The target is a benzoyl-CoA oxygenase from an Acidobacteriota bacterium, and the sequence used here may represent one domain of it.

Target sequence: MLVERELIHDPKSGTASLWSALREVMDPEVPVSLVDLGLIYDVRRLKGRVEVDLSFTATACPAMNFIQEDIRERLLAEPGIKEVSTQVVWEPPWTPDRISETGKKQLEGFGISL

Its binding site combines several helices with neighbouring loops. The binder is an antibody Fv, numbered sequentially along each chain rather than by an antibody scheme.

Starting design: VH: EVQLVESGGGLVQPGKSLKLSCEASGFSVRRHEMHWVRQAPGRGLESVAYISGFLGLTKYADAVKGRFTVSRDNAKNLLFLQMNILKSEDTAMYYCARLKFRHDYWGQGTMVTVSS VL: DIQMTQSPSSLPASLGDRVTINCQASQDIEKFLNWYQQKPGKAPKLLIYYASKLADGVPSRFSGSGSGRDSSFTISSLESEDIGSYYCQQTFDAPFTFGPGTKLEIK

The predicted pose of the binder on its target:
Amino acid sequence: MLVERELIHDPKSGTASLWSALREVMDPEVPVSLVDLGLIYDVRRLKGRVEVDLSFTATACPAMNFIQEDIRERLLAEPGIKEVSTQVVWEPPWTPDRISETGKKQLEGFGISL
Amino acid sequence: EVQLVESGGGLVQPGKSLKLSCEASGFSVRRHEMHWVRQAPGRGLESVAYISGFLGLTKYADAVKGRFTVSRDNAKNLLFLQMNILKSEDTAMYYCARLKFRHDYWGQGTMVTVSS
Amino acid sequence: DIQMTQSPSSLPASLGDRVTINCQASQDIEKFLNWYQQKPGKAPKLLIYYASKLADGVPSRFSGSGSGRDSSFTISSLESEDIGSYYCQQTFDAPFTFGPGTKLEIK
């Protein structure tokens, strides 16, 4: 849908506060944010509506629903946000290359090598 | 409403063991990282143990490593701290806590006194 | 474990004063630092997280700043209810270690 594509804007200019808020949403297994793990693929906003594309490393993870609810709860706490929807995307597949330098340092502290 | 209630503290001799419990309500302990934090009388806060959400990965302060074990019973929504080979310097109020950005939840604590 | 220090250890102040407490980590912790208030006989309460963000329900007279190894916490105008002990805590690497605390007292 061309209208849906117009909602996709520069993720750093129109959605910076939402990305900052998402750095507070942590993976349930390690104290590293979903952003630093590279699991948030995109954030789009039109007025009070937000769409989030996220990925996971496995399709059968029992935490998938909890993570999506945590994202929704956190973003709804931001001023002016009325609706949040999440979409799980599998392409491109997640790889460890998406993990930020901060994420790598935090994972190393937990004994997790990449 | 989130609540955390610690129990199992008391007077114990050095070298002995004690197991603390924390009963959680208002949330599933399995979904959240949980912490044990202690405070010796008149002293500051000291992190003791950490357990992650679903996989239950653990981390310990250097001072208790090898002596203390954090665990949980997800069905009963309980968090535990097994304390072995207790020393006088382990004397403290022990809190269980759910520490998260923007929100923190603490119990009232349970007192452990290690003395001859 | 990451070592945390605080200064001063004790801080007498008057109502209405601007109060600043400093915290230093033994390594770079970026902005992964929280500030807690603890009143006598009570559990701690989160005031500031991620170095500078206010926790829910915390008055705007409280603020924090800093990154890397050095952080500070400020009360812009001290009120009588602010008396207690204040702790920084790094949240970069578990276990999340605390500073030794600063006791804030009325002169």

All structures and binding outcomes here are computed predictions, and none comes from an experiment.

Binder residues are marked VH or VL, and unmarked residues belong to the target. In the starting model, CDR-H2 lies along the target loop from Pro28 to Pro31 and also reaches Ala63 and Phe110. CDR-H1 meets Phe66 and Asp70, while CDR-H3 touches Glu24, Met26 and Arg74. VL contacts Ser20, Glu24, Pro31 and the helix running from Thr102 to Gly109.

The first candidate carries VH L55R in CDR-H2. The starting leucine rests against Glu29 and hydrogen bonds to it through its own backbone. The mutation is predicted to be helpful, and this design becomes the current lead. VH Arg55 stays against Glu29, with a salt bridge in place of the backbone hydrogen bond, and VL Ala94 gains a contact with Phe110. Arginine plausibly suits this acidic neighbour because its flat guanidinium group can pair with the carboxylate.

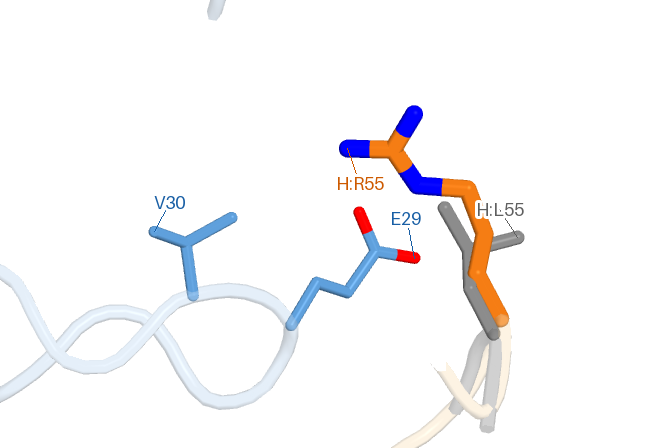
VH L55R beside target Glu29 and Val30, with the old side chain in gray, the new one in orange and target residues in blue. Each close-up shows one of several predicted models, with close polar atoms joined by dashes; the description keeps to bonds found in a majority of the models.

VH R31K changes a CDR-H1 arginine that, in the current lead, lies against Phe66. The candidate ranks about level and is set aside. Lysine keeps the Phe66 contact. Elsewhere, VH Phe101 leaves Met26 and takes over the Arg74 contact from VH Arg102, and VL Lys53 settles against Glu24. Either long side chain seems able to lay its carbon stem on the aromatic ring.

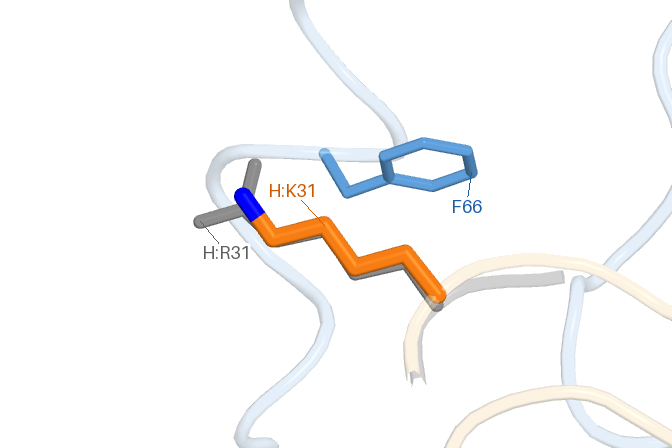
VH R31K next to target Phe66.

In CDR-H2, VH S52R replaces a serine that touches Glu29 and hydrogen bonds to its backbone. This candidate scores far below the current lead. The binder can no longer be placed reliably, so there are no new contacts to read. A likely reason is that arginine is too large for a spot where a short hydroxyl side chain approaches the target's main chain.

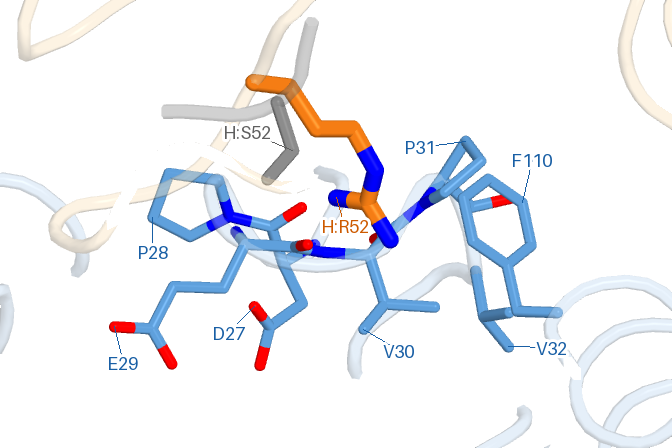
VH S52R laid onto the current lead's pose, with target Asp27 through Val32 and Phe110.

The next candidate spans both chains with VH H32S/VL F32Y. The CDR-H1 histidine touches Phe66, and the CDR-L1 phenylalanine lies against Thr102 and Gln106. Together the mutations are predicted to be harmless, but they bring no gain and are not kept. VH Ser32 has no lasting target contact, VL Tyr32 hydrogen bonds to Asp36 in place of the earlier packing, and VH Phe101 loses Met26. The new bond may offset the losses, though the pair does not reveal either mutation's separate effect.

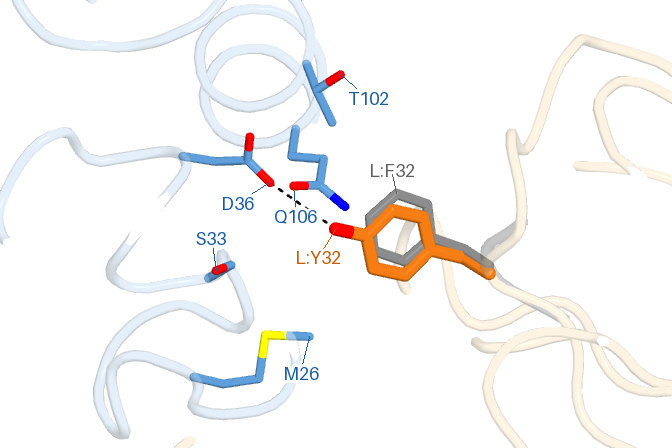
VL F32Y among target Met26, Ser33, Asp36, Thr102 and Gln106.

VH F54R/R55L alters adjacent CDR-H2 positions. VH Phe54 nestles among Pro28, Glu29, Pro62, Ala63 and Phe66, and VH Arg55 holds the salt bridge to Glu29. The candidate comes out far behind in the prediction. Both new residues touch only Glu29. VH Ser52 also loses its packing against Glu29, VH Gly53 its backbone bond to Pro28, and VH Lys100 its salt bridge to Asp70. Restoring leucine undoes the earlier gain, and the size of the drop suggests an added cost from putting a charge where a ring filled a largely nonpolar patch.

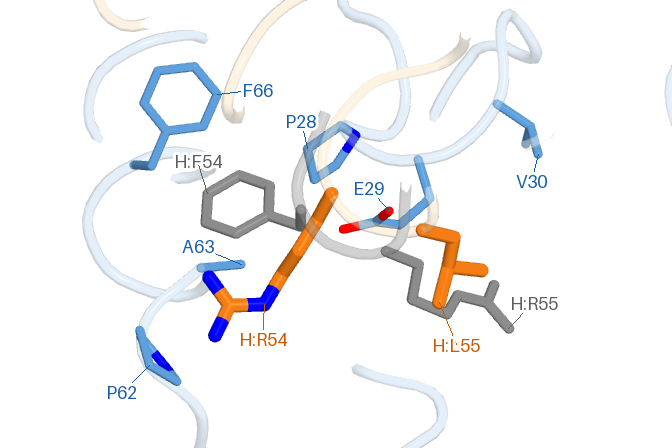
VH F54R/R55L with target Pro28, Glu29, Val30, Pro62, Ala63 and Phe66.

VH G53I adds a branched side chain to the CDR-H2 glycine whose backbone hydrogen bonds to that of Pro28. It ranks much lower than the current lead. The model finds no dependable arrangement for the complex. Glycine probably lets the two main chains approach closely, and isoleucine may either block that approach or distort the turn.

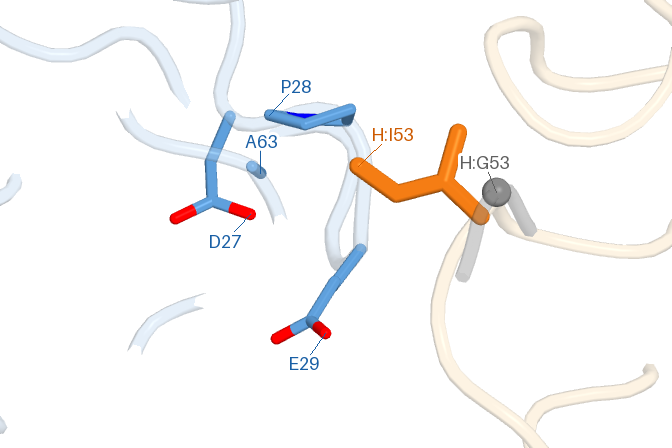
VH G53I overlaid on the current lead's pose, near target Asp27, Pro28, Glu29 and Ala63.

With VH R55K, the arginine that lies against Glu29 and forms a salt bridge to it becomes another positive residue. The mutation is predicted to be very harmful, and the binder's position becomes uncertain. Positive charge alone therefore does not seem to account for arginine's benefit, and its reach or hydrogen-bonding geometry may matter. Even so, leucine supports a defined complex at this position, and the contacts do not explain why lysine fares so poorly.

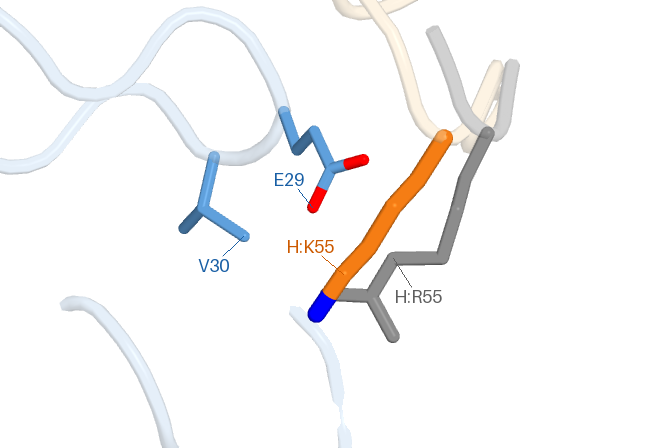
VH R55K placed on the current lead's pose beside target Glu29 and Val30.

VH G53L returns to the glycine that bonds with the Pro28 backbone, using a side chain that branches farther out than isoleucine. The candidate scores far below the current lead, again without a trustworthy placement. Since both isomers fare badly, bulk or the loss of glycine's flexibility is a likelier cause than the position of the branch.

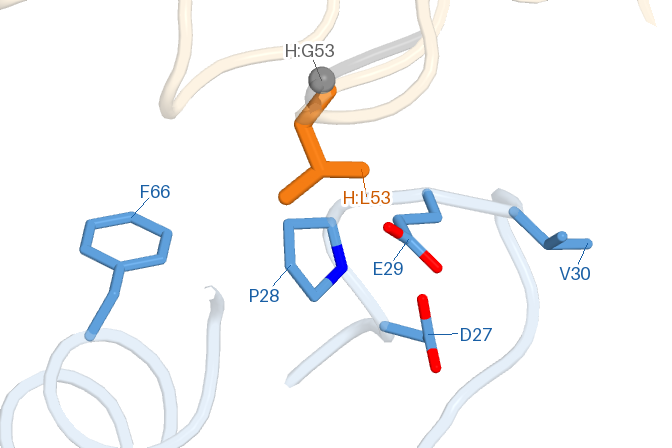
VH G53L superimposed on the current lead's pose, with target Asp27 through Val30 and Phe66.

VH R31K/F101M combines mutations in CDR-H1 and CDR-H3. The arginine contacts Phe66, while the phenylalanine rests on Glu24 and Met26. This pair comes out ahead in the prediction, and both mutations join VH L55R in the current lead. VH Lys31 stays on Phe66, and VH Met101 touches only Glu24. Because VH R31K alone changes little on the same background, the gain points to the methionine, by itself or together with the lysine. A flexible chain may fit beside Glu24 more easily than a rigid ring, but no added contact accounts for the improvement.

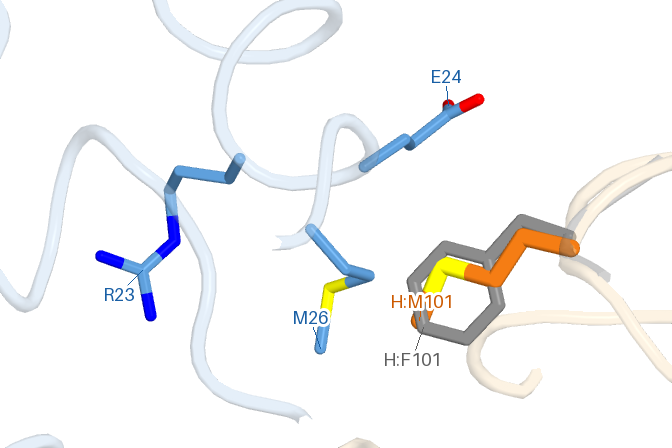
VH F101M with target Arg23, Glu24 and Met26.

VH K31D reverses the charge of the newly adopted lysine, which lies against Phe66. The candidate ranks far lower, and its binding geometry is unresolved. Repulsion is a reasonable guess, as Asp70 is near enough to form a salt bridge with VH Arg31 in the starting design. Aspartate also offers little nonpolar surface to the Phe66 ring.

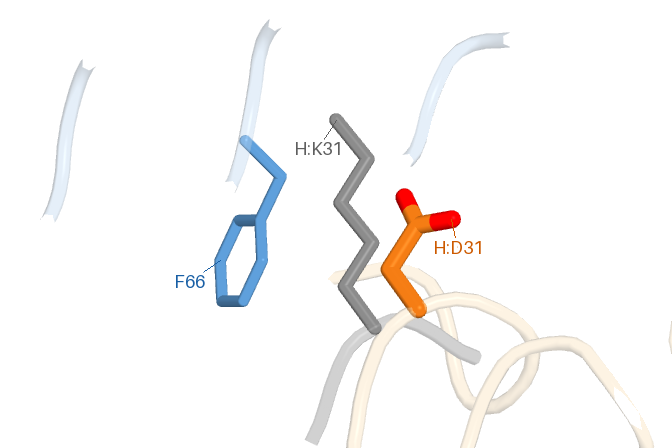
VH K31D beside target Phe66.

In CDR-L3, VL D93Y replaces an aspartate that sits against Gly109. The candidate scores above the current lead and takes its place. VL Tyr93 touches the same glycine and gains no new partner, so the contacts alone do not explain the result. Glycine leaves the target's backbone exposed, and a broad ring may cover that surface better than a carboxylate, which is costly to shield from water.

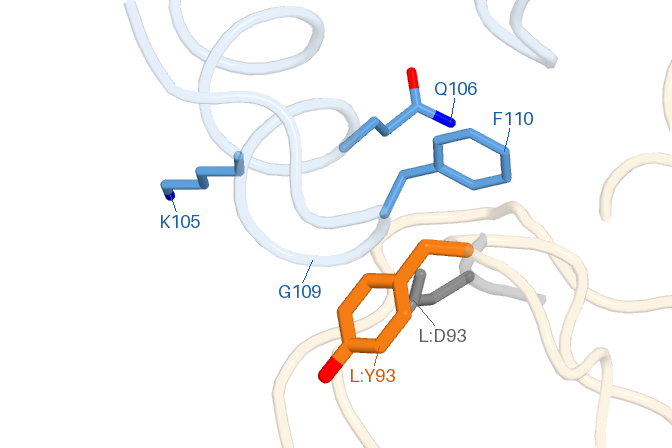
VL D93Y with target Lys105, Gln106, Gly109 and Phe110.

VH L57K puts a charge at a CDR-H2 position where leucine leans on Phe110. The ranking is essentially unchanged, and leucine stays. Lysine also reaches Phe110, presumably using its methylene groups while the charged tip remains in water.

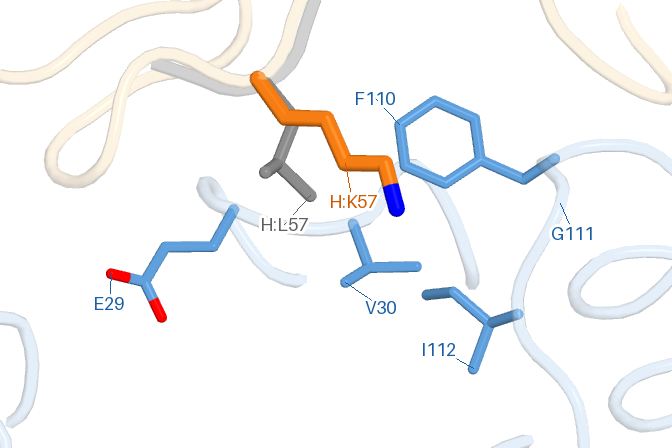
VH L57K near target Glu29, Val30, Phe110, Gly111 and Ile112.

VH K31T exchanges the lysine on Phe66 for a short, neutral residue. It is predicted to be harmless, with no advantage to carry forward. Threonine maintains the Phe66 contact, and VL Lys53 picks up a hydrogen bond to Ser20. Arginine, lysine and threonine all serve here, so neither length nor positive charge appears necessary. That supports the idea that aspartate's problem is its negative charge.

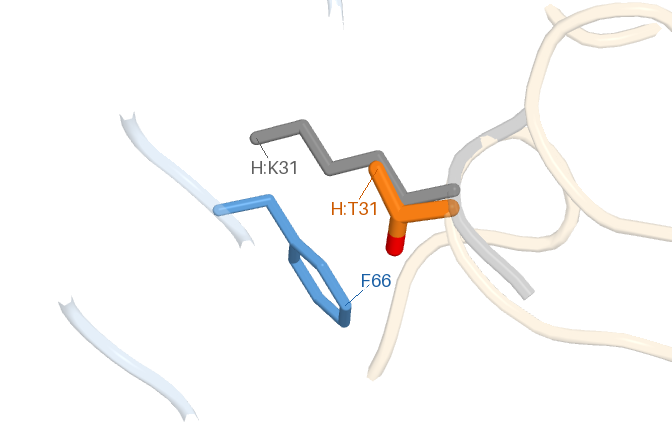
VH K31T alongside target Phe66.

VH L57N swaps the leucine against Phe110 for a small polar amide. The candidate comes out about even with the current lead, which is retained. VH Asn57 still touches Phe110 and adds a hydrogen bond to the Glu29 backbone. Further bonds appear from the VH Arg55 backbone to Glu29 and from VL Lys53 to Ser20. These bring no net benefit, perhaps because the polar groups give up comparable bonds to water.

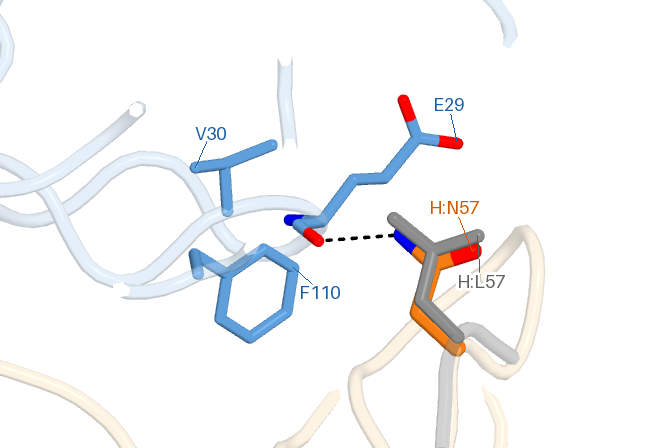
VH L57N with target Glu29, Val30 and Phe110.

VH G53A/K59G adds a methyl group at one CDR-H2 position and removes a side chain at another. The glycine bonds to the Pro28 backbone, while the lysine lies along Phe110 and hydrogen bonds to its backbone. The candidate ranks lower and is dropped. VH Ala53 preserves the backbone bond and also presses against Pro28, but VH Gly59 makes no consistent contact. VH Tyr50 loses Pro31 and Phe110, and VH Leu57 loses Phe110, which now meets VL Tyr93 and VL Phe96. This rearrangement suggests that the lysine helps organize the packing around Phe110, although a cost from alanine cannot be excluded.

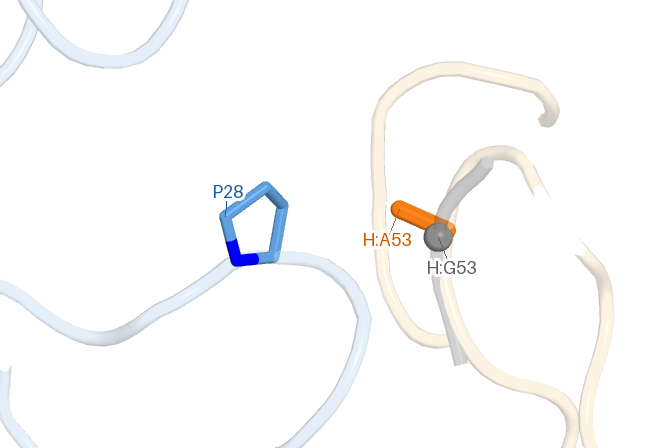
VH G53A next to target Pro28.

VH Y50F removes the hydroxyl from a CDR-H2 tyrosine that contacts Pro31 and Phe110. It scores on a par with the current lead and is not adopted. Phenylalanine keeps both partners, which implies that the ring does the work and the hydroxyl contributes little.

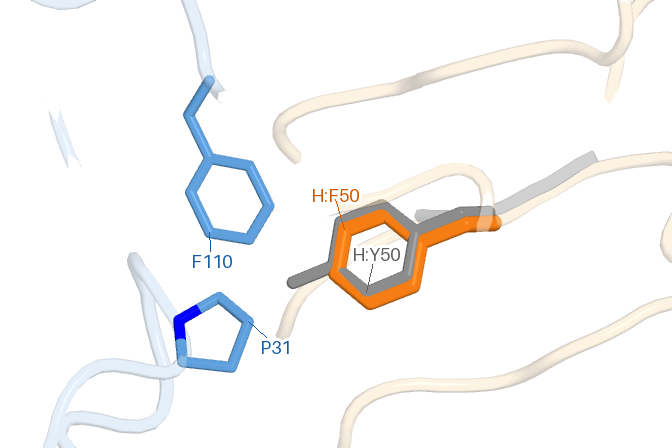
VH Y50F with target Pro31 and Phe110.

VH L57Y offers Phe110 an aromatic neighbour in place of leucine. The prediction is neutral, so the current lead stands. Tyrosine holds the Phe110 contact, and the hydrogen bond from VL Lys53 to Ser20 appears again. With leucine, lysine, asparagine and tyrosine all ranking alike, this position probably lies at a permissive edge of the interface.

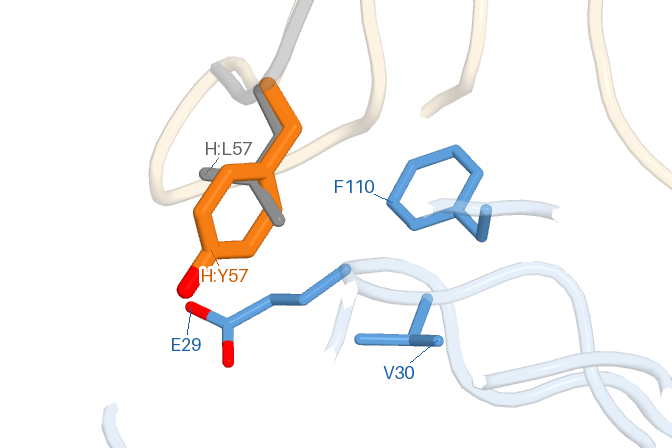
VH L57Y beside target Glu29, Val30 and Phe110.

The best design overall carries VH R31K/L55R/F101M and VL D93Y. It ranks far higher than the starting design, and its interface is predicted with confidence.

Final design: VH: EVQLVESGGGLVQPGKSLKLSCEASGFSVRKHEMHWVRQAPGRGLESVAYISGFRGLTKYADAVKGRFTVSRDNAKNLLFLQMNILKSEDTAMYYCARLKMRHDYWGQGTMVTVSS VL: DIQMTQSPSSLPASLGDRVTINCQASQDIEKFLNWYQQKPGKAPKLLIYYASKLADGVPSRFSGSGSGRDSSFTISSLESEDIGSYYCQQTFYAPFTFGPGTKLEIK

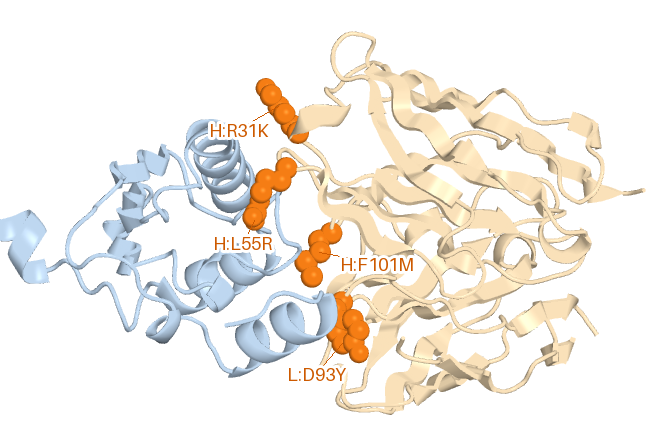
The whole final complex, with the target in pale blue, the binder in pale orange and the side chains that differ from the start as orange spheres.

Against this target, the predictions favor a CDR-H2 fitted closely to the loop from Pro28 to Pro31. That means a small serine at VH 52 and glycine at VH 53 to bond with the target's backbone, phenylalanine at VH 54 for the patch around Pro62, Ala63 and Phe66, and specifically arginine at VH 55 for Glu29. Around Phe110, they favor an aromatic ring at VH 50 and probably lysine at VH 59. Tyrosine is preferred to aspartate at VL 93, over Gly109, and methionine to phenylalanine at VH 101, beside Glu24, at least alongside VH Lys31. The modelled interface also includes salt bridges from VH Lys100 to Asp70 and from VL Lys53 to Glu24, though no mutation tests them directly.

There is room for variety at VH 57, and VH 31 accepts threonine as readily as a basic residue. The predictions argue against aspartate at VH 31, bulky side chains at VH 52 or 53, lysine at VH 55 and, most likely, trading the VH 54 ring for a charged residue.